The target was an isochorismatase family protein from Priestia.

Target sequence: MYKNVKIFRKNKETENHLKENKIEKVVIVGLTTPHYVSTFTRMSDNLGFETYLVSDATAAFAIKGADHAYYPAEQIHTVSLATLDNEFAKVLTTEELIKKLNLTEAIQSY

Starting binder sequence: DDDDDDADAPDVPSVPLAGDTIRLFAIAPRRPLPKNYDDDPAESKTIILPANGDGVLRITSSLDPETRRPRVRVEVERIERQ

The predicted pose of the binder on its target:
């Protein structure tokens, strides 16, 4: 409840800044896939931005559920992505994002 | 009702990607992970994206083992050219 009010204030400031700068596409990375990553993704789509979620740049942690079962981190992550893909965001890997958005790949390993 | 307490809100730094219309957001909650999460240290995840054509963004996510706070760091690295 209180968190939702703070999120709305931050989202409104963010929305205004993005629209003032003519932003059309939003790319989301970070932690954790089932929590704020999911919240921000849904909000970004709800605000009308073309939203991309980077599957190899987001992560979850293992969770002990209310049923006392252990849920491995990768399972939590994969299921969380599934709930977001095609409904709120296009879920891509970093490599797919670079190709999709025509970003320049300039990395050489050293 | 001028409550500017953003200390509990997630960090949402943003970085422009190539092109003026694309913005990357890096999400990191400021609170420690809840107790029902695995508190073993995990390796950080790092990805690299092109930035402005002349450099790269290094985006690293990790869990602080002492505070259990998730952290996401966005750094700009120059492409080695010499």
């Amino acid at each position: 409840m209180y968190k939702n009010v703070k999120i709305f204030r931050k989202n409104k400031e963010t929305e205004n800044h993005l629209k003032e700068n003519k932003i059309e596409k939003v790319v989301i990375v970070g932690l954790t896939t089932p929590h704020y990553v999911s919240t921000f993704t849904r909000m970004s789509d709800n605000l009308g931005f073309e939203t991309y979620l980077v599957s190899d740049a987001t992560a979850a942690f293992a969770i002990k559920g209310a049923d006392h079962a252990y849920y491995p981190a990768e399972q939590i992550h994969t299921v969380s992505l599934a709930t977001l893909d095609n409904e709120f965001a296009k879920v891509l890997t970093t490599e797919e994002l670079i190709k999709k958005l025509n970003l320049t790949e300039a990395i050489q390993s050293y | 009702d001028d409550d500017d307490d953003d200390a509990d809100a997630p960090d949402v730094p943003s970085v422009p990607l190539a092109g003026d219309t694309i913005r990357l957001f890096a999400i990191a909650p400021r609170r420690p992970l809840p107790k029902n999460y695995d508190d073993d240290p995990a390796e950080s995840k790092t990805i690299i994206l092109p930035a402005n054509g002349d450099g790269v963004l290094r985006i690293t996510s990790s869990l602080d083992p002492e505070t259990r706070r998730p952290r996401v760091r966005v750094e700009v690295e120059r492409i080695e050219r010499q």

All structures and binding changes described here were computed, not measured.

The first round, binder Pro10 to Phe and Lys45 to Met, gave no predicted change from the starting design, which remained the running best. Loop position 10 moved from target Tyr36 to Ile7 and Phe40. Met45 gave up a hydrogen bond to the target's Thr58 backbone for wider nonpolar contact, so gains and losses may have cancelled.

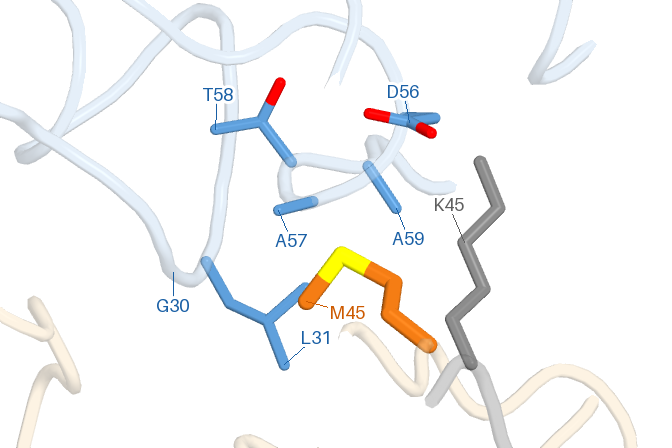
Binder Lys45 to Met near target Leu31, Thr58 and Ala59, with the old side chain gray, the new one orange and target residues blue. Each close-up shows one of several predicted models, with close polar atoms joined by dashes; the text follows the consensus of the predictions, so the two can differ.

Within the binder, Phe25 to Ala, Ala42 to Ser and Ser61 to Leu increased predicted affinity and were carried forward. Ala25 kept its backbone hydrogen bonds to target Val27 and Val29 but left Thr14, Leu18 and Val26. Leu61 reached beyond target Leu31 to Gly30, Ala57 and Thr58, while position 42 stayed off the interface. The binder shifted, plausibly into a snugger fit, though no single mutation could be credited.

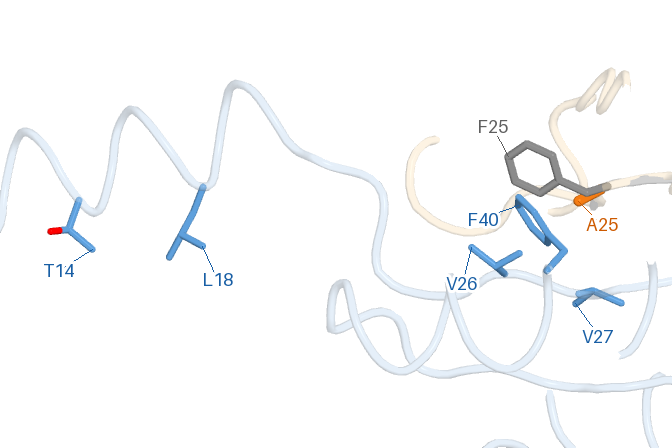
Binder Phe25 to Ala near target Thr14, Leu18, Val26 and Phe40.

In round three, binder Asp39 to Pro raised predicted binding and was kept. The aspartate had no stable partner, whereas proline lay against target Phe61, which also exchanged binder Leu63 for Tyr37 as a neighbor. Proline may have both covered the aromatic ring and stiffened the loop.

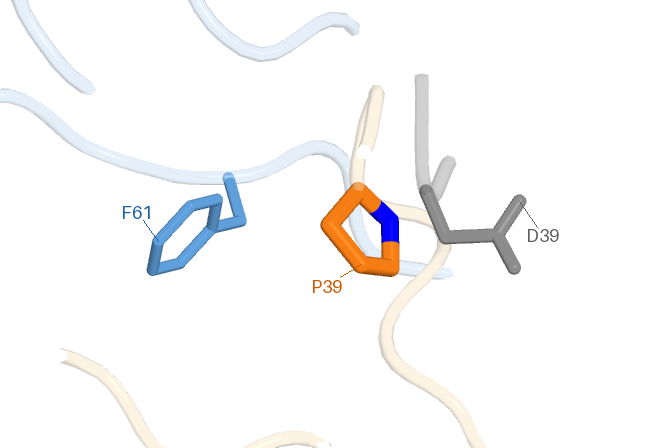
Binder Asp39 to Pro beside target Phe61.

The predicted outcome for binder Asp6 to Leu, Ala26 to Glu and Pro50 to Phe, relative to the running best, was a large loss. The complex could not be modelled reliably. Pro50 had nestled against target Ile98, Leu103 and Ile107, and Ala26 had grazed target Val29, so bulk or charge at these nonpolar sites may have been responsible.

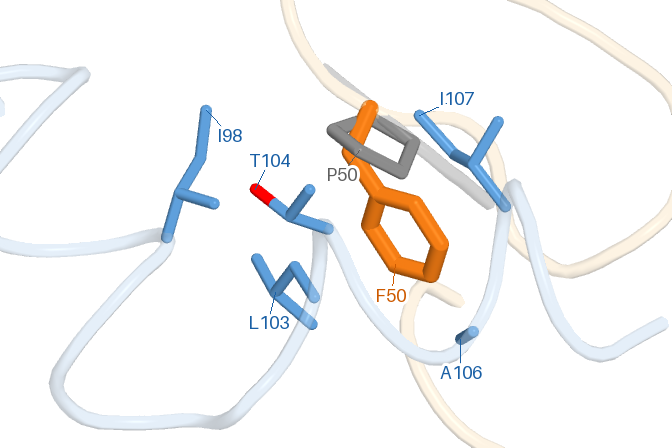
Binder Pro50 to Phe near target Ile98, Leu103 and Ile107.

Round five, binder Thr21 to Gly, brought no predicted change from the running best and was not kept. Glycine retained the backbone hydrogen bond to target Lys25 but lost contact with Glu24, suggesting that this end of the strand pairing contributed little.

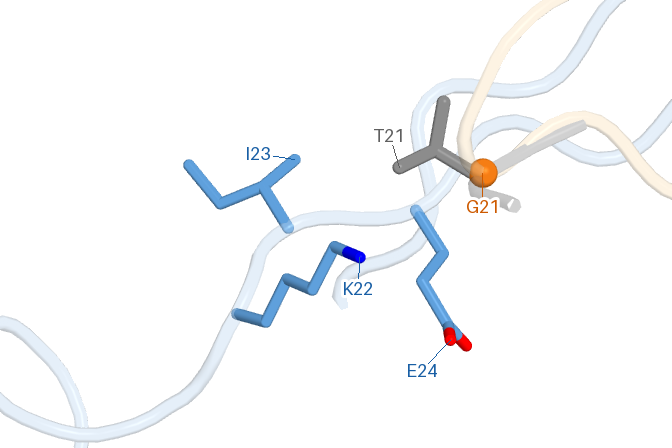
Binder Thr21 to Gly near target Lys22, Ile23 and Glu24.

Within the binder, Thr21 to Glu, Ile47 to Met and Ile79 to Val decreased predicted affinity. Glu21 preserved the backbone pairing but put a negative charge near target Glu24, a possible source of repulsion. Met47 still met target Ala57 and position 79 remained unengaged, while binder Lys45 lost contact with target Ala59.

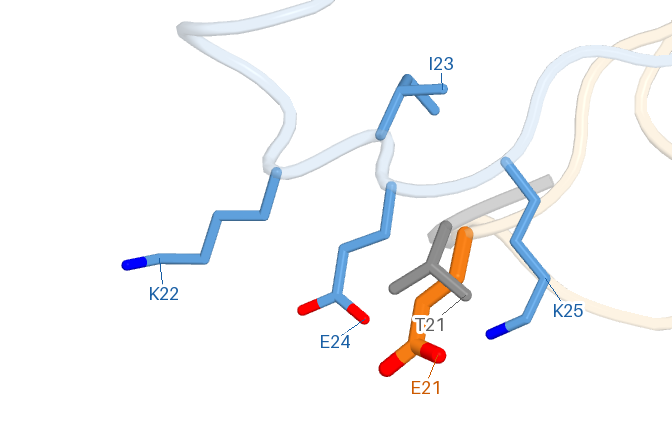
Binder Thr21 to Glu near target Glu24 and Lys25.

In round seven, binder Leu49 to Tyr lowered predicted binding. Leucine had rested against Thr94, Leu97 and Ile98 on a target helix. Tyrosine added a hydrogen bond to target Thr94 but lost Ile98 as the binder moved, suggesting that this patch suited the smaller aliphatic side chain.

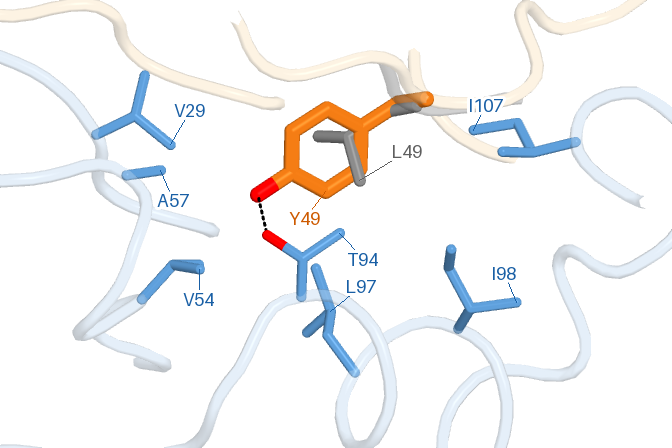
Binder Leu49 to Tyr near target Thr94, Leu97 and Ile98.

The computed result for binder Pro50 to Ser and Leu61 to Phe was a large loss against the running best. Ser50 abandoned proline's hydrophobic partners and formed a backbone hydrogen bond with target Thr104, while Phe61 gained target Val29 but lost Thr58. Either mutation could have displaced the binder, which also lost its Lys45 contacts with target Thr58 and Ala59.

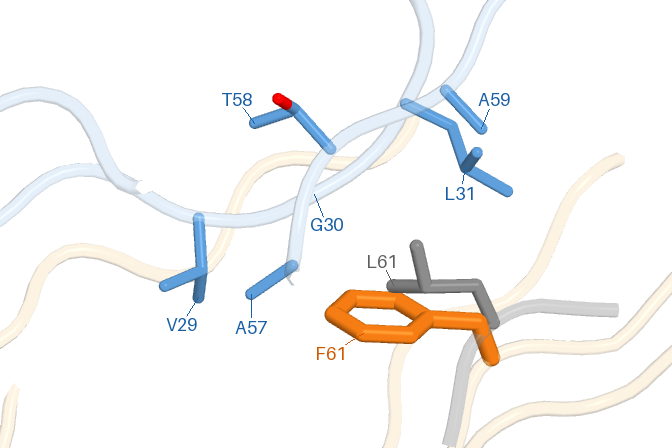
Binder Leu61 to Phe near target Val29, Leu31, Ala57 and Thr58.

Round nine, binder Ala25 to Val, Pro50 to Lys and Ile59 to Thr, was a steep predicted regression. Val25 added contact with target Val26, Thr59 set a polar group by target Val29, and Lys50 only brushed target Thr94. Binder Lys45 and Ile47 also lost contacts, so loosening of the strand they share with position 50 was a plausible cause.

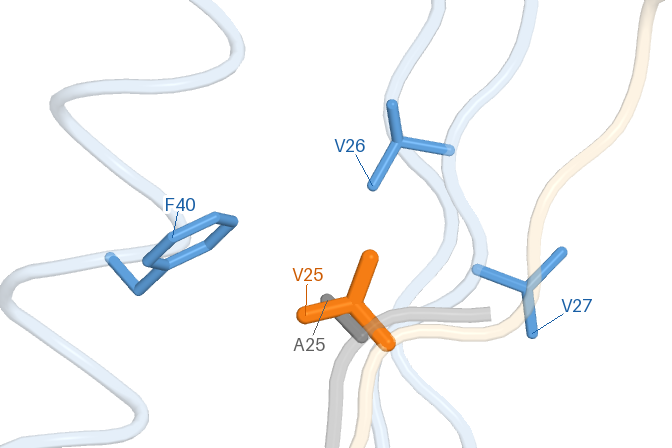
Binder Ala25 to Val near target Val26, Val27 and Phe40.

On its own, binder Pro50 to Gly decreased predicted affinity. Glycine merely skimmed target Ile98, Leu103 and Thr104 and no longer reached Ile107. The proline ring probably supplied useful hydrophobic surface, and perhaps backbone rigidity as well.

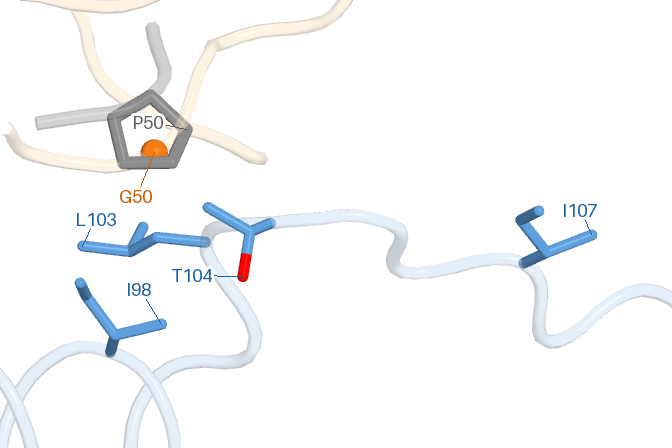
Binder Pro50 to Gly near target Ile98, Leu103 and Ile107.

In round eleven, binder Asp20 to His, Leu61 to Phe and Arg71 to Lys sharply lowered predicted binding. Positions 20 and 71 had made only glancing contacts. Phe61 left target Ala57 and Thr58, and binder Pro70 and Val72 came away from target Leu31. Both designs containing Phe61 thus shifted and fared poorly, hinting that the ring was too bulky, although it was never tested alone.

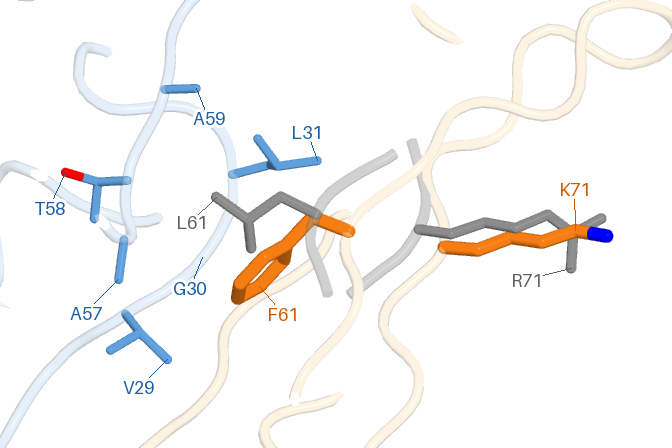
Binder Leu61 to Phe and Arg71 to Lys, with target Gly30, Leu31 and Ala57.

The modelled outcome for binder Ala7 to Leu and Lys45 to Glu was a loss relative to the running best. Position 7 made no lasting contact in either form. Glu45 lost the hydrogen bond to target Thr58 and the contact with Ala59, and lay at the edge of Asp56. Since methionine had shed the same bond without net cost, lost packing or the acidic neighbor seemed the likelier explanation.

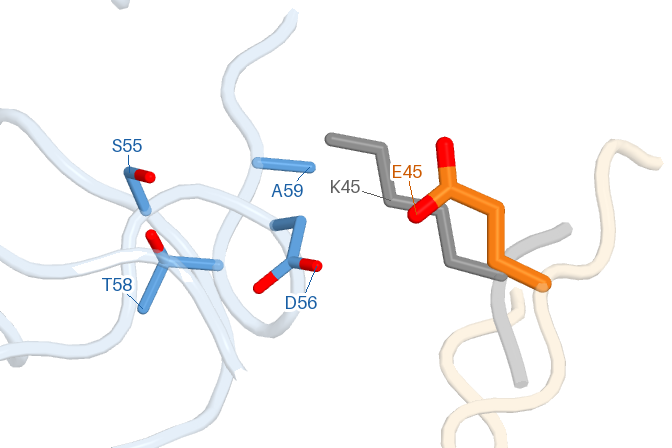
Binder Lys45 to Glu near target Asp56, Thr58 and Ala59.

Round thirteen, binder Leu17 to Phe, Ile59 to Leu and Leu61 to Glu, produced a large predicted regression, with no trustworthy placement of the binder. Leu17 had touched target Val27 and Leu103, and Ile59 had touched target Val29. Burying a charge in the largely nonpolar site of binder Leu61 was a likely, though unisolated, cause.

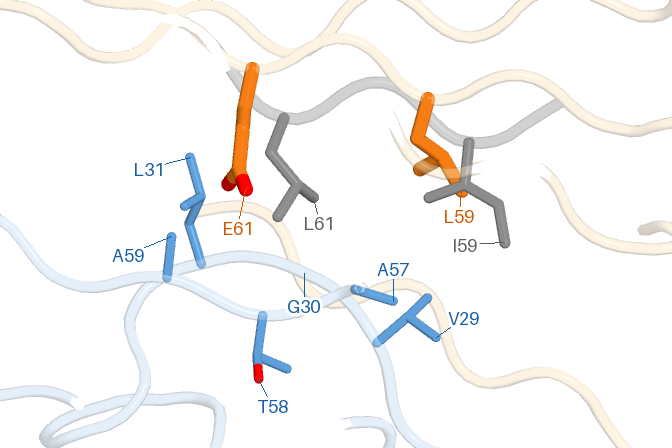
Binder Leu61 to Glu and Ile59 to Leu near target Val29, Leu31 and Ala57.

Within the binder, Asp2 to Glu and Leu63 to Ser did not appreciably alter predicted affinity and were not kept. Position 2 lost a faint contact with target Lys3, and Ser63 settled against target Phe61, which leucine had only grazed. Both positions appeared peripheral.

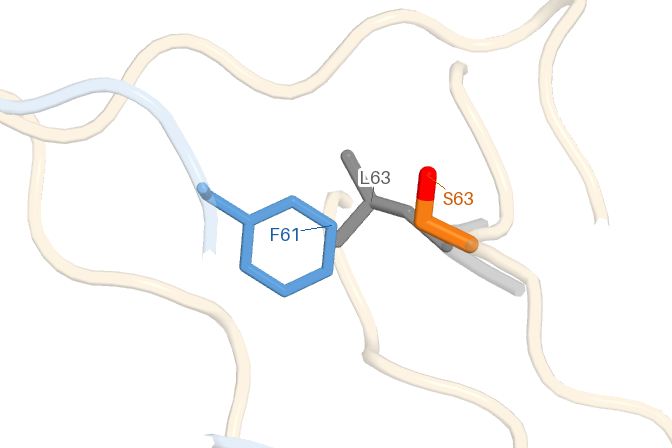
Binder Leu63 to Ser beside target Phe61.

In round fifteen, binder Ile27 to Thr and Pro29 to Ala kept predicted binding steady, leaving the running best in place. Threonine, branched like isoleucine, preserved the backbone bonds to target Val29 and Leu31 and the contacts with Tyr36, Val37 and Phe40. Ala29 released target Leu31 but held Tyr36, at no evident net cost.

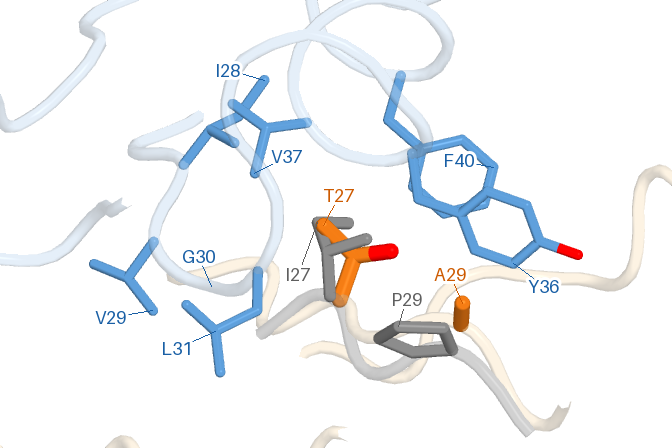
Binder Ile27 to Thr and Pro29 to Ala near target Leu31, Tyr36 and Phe40.

The predicted outcome for binder Leu24 to Ile, Tyr37 to Arg and Glu80 to Arg was a large loss. Ile24 still touched target Val27 and Val29, and position 80 stayed clear of the target. Arg37 retained a hydrogen bond to target His35 but lacked tyrosine's packing against His35 and Phe61, which pointed to the missing aromatic ring as a possible cause.

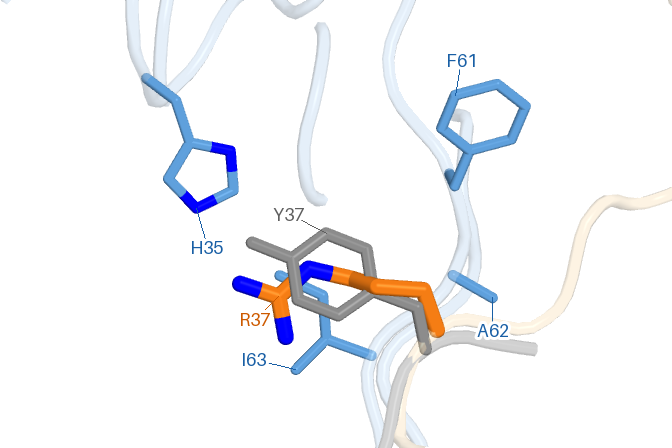
Binder Tyr37 to Arg near target His35, Phe61 and Ile63.

Round seventeen, binder Asp6 to Ala, Thr21 to Gly and Asp38 to Glu, gave no predicted change and was not carried forward. Position 6 remained unengaged, and Gly21 again let go of target Glu24. Glu38 kept its backbone bond to target Ala62, an interaction needing no particular side chain, and added contact with Lys64.

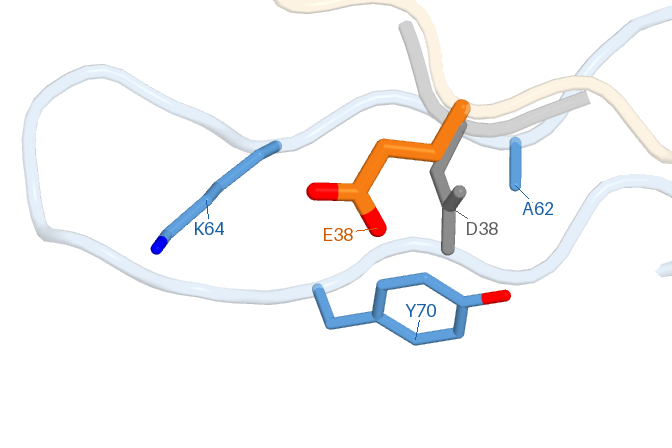
Binder Asp38 to Glu near target Ala62, Lys64 and Tyr70.

Within the binder, Ala7 to Leu and Pro10 to Met increased predicted affinity, giving a new running best. Leu7 lightly touched target Met43, and Met10 lay against target Tyr36 as proline had. The binder shifted, and its Leu24 lost target Val27. These contacts did not clearly explain the gain.

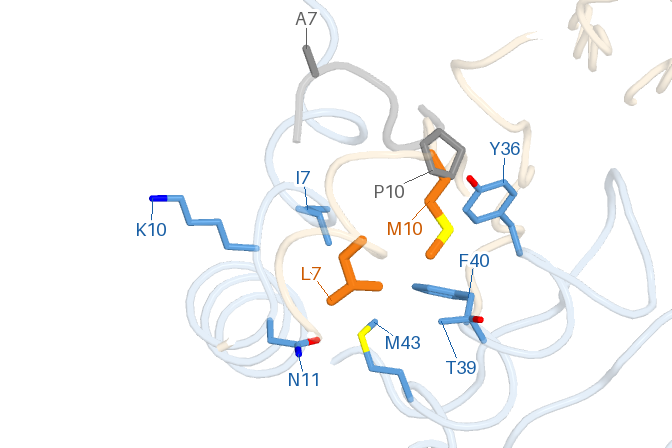
Binder Pro10 to Met and Ala7 to Leu near target Tyr36, Phe40 and Met43.

In round nineteen, binder Thr21 to Gly and Glu43 to Thr lowered predicted binding. Gly21 kept its backbone bonds but no longer packed against target Glu24, while position 43 newly reached target Phe61 as the binder moved. Glycine had been tolerated earlier, so Thr43 or the changed background may have mattered.

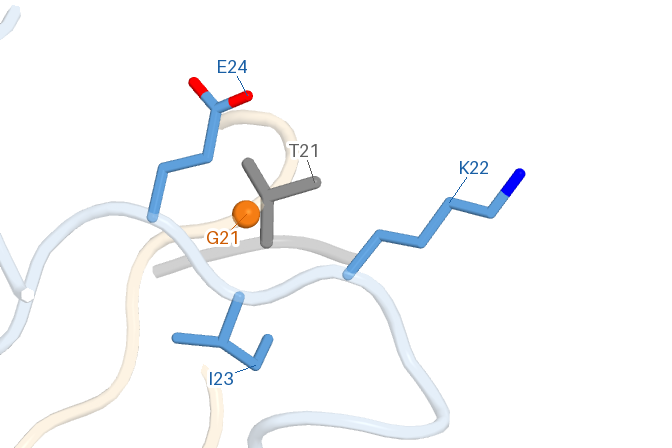
Binder Thr21 to Gly beside target Lys22, Ile23 and Glu24.

The best design overall came from round eighteen and carried Ala7 to Leu, Pro10 to Met, Phe25 to Ala, Asp39 to Pro, Ala42 to Ser and Ser61 to Leu. It was predicted to bind far better than the start, through a confidently modelled interface.

Final binder sequence: DDDDDDLDAMDVPSVPLAGDTIRLAAIAPRRPLPKNYDPDPSESKTIILPANGDGVLRITLSLDPETRRPRVRVEVERIERQ

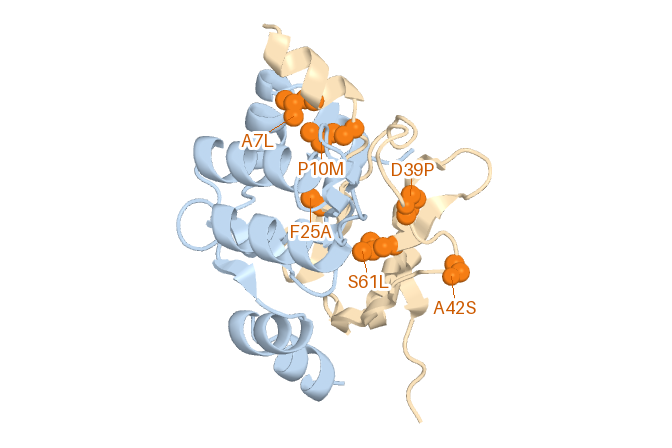
The final complex, with the target pale blue, the binder pale orange and side chains that differ from the start as orange spheres.

Overall, the predictions favored a binder strand, residues 21 to 27, paired through its backbone with target Glu24 to Leu31 and surrounded by closely fitting nonpolar side chains. Binder Leu49 and Pro50 suited the target patch around Ile98, while leucine at binder position 61, introduced together with a small residue at 25, suited the site between target Leu31 and Ala57. Around target Phe61, the preferred binder residues were an aromatic Tyr37 and a rigid Pro39. Nonpolar Leu7 and Met10 in the binder helped as a pair, and its position 27 accepted either isoleucine or threonine. The predictions disfavored tyrosine at binder position 49 and every replacement tried for Pro50. On the less direct evidence of combined mutations, they also argued against an aromatic or acidic residue at 61, arginine at 37, and glutamate at 21 or 45, near target Glu24 and Asp56.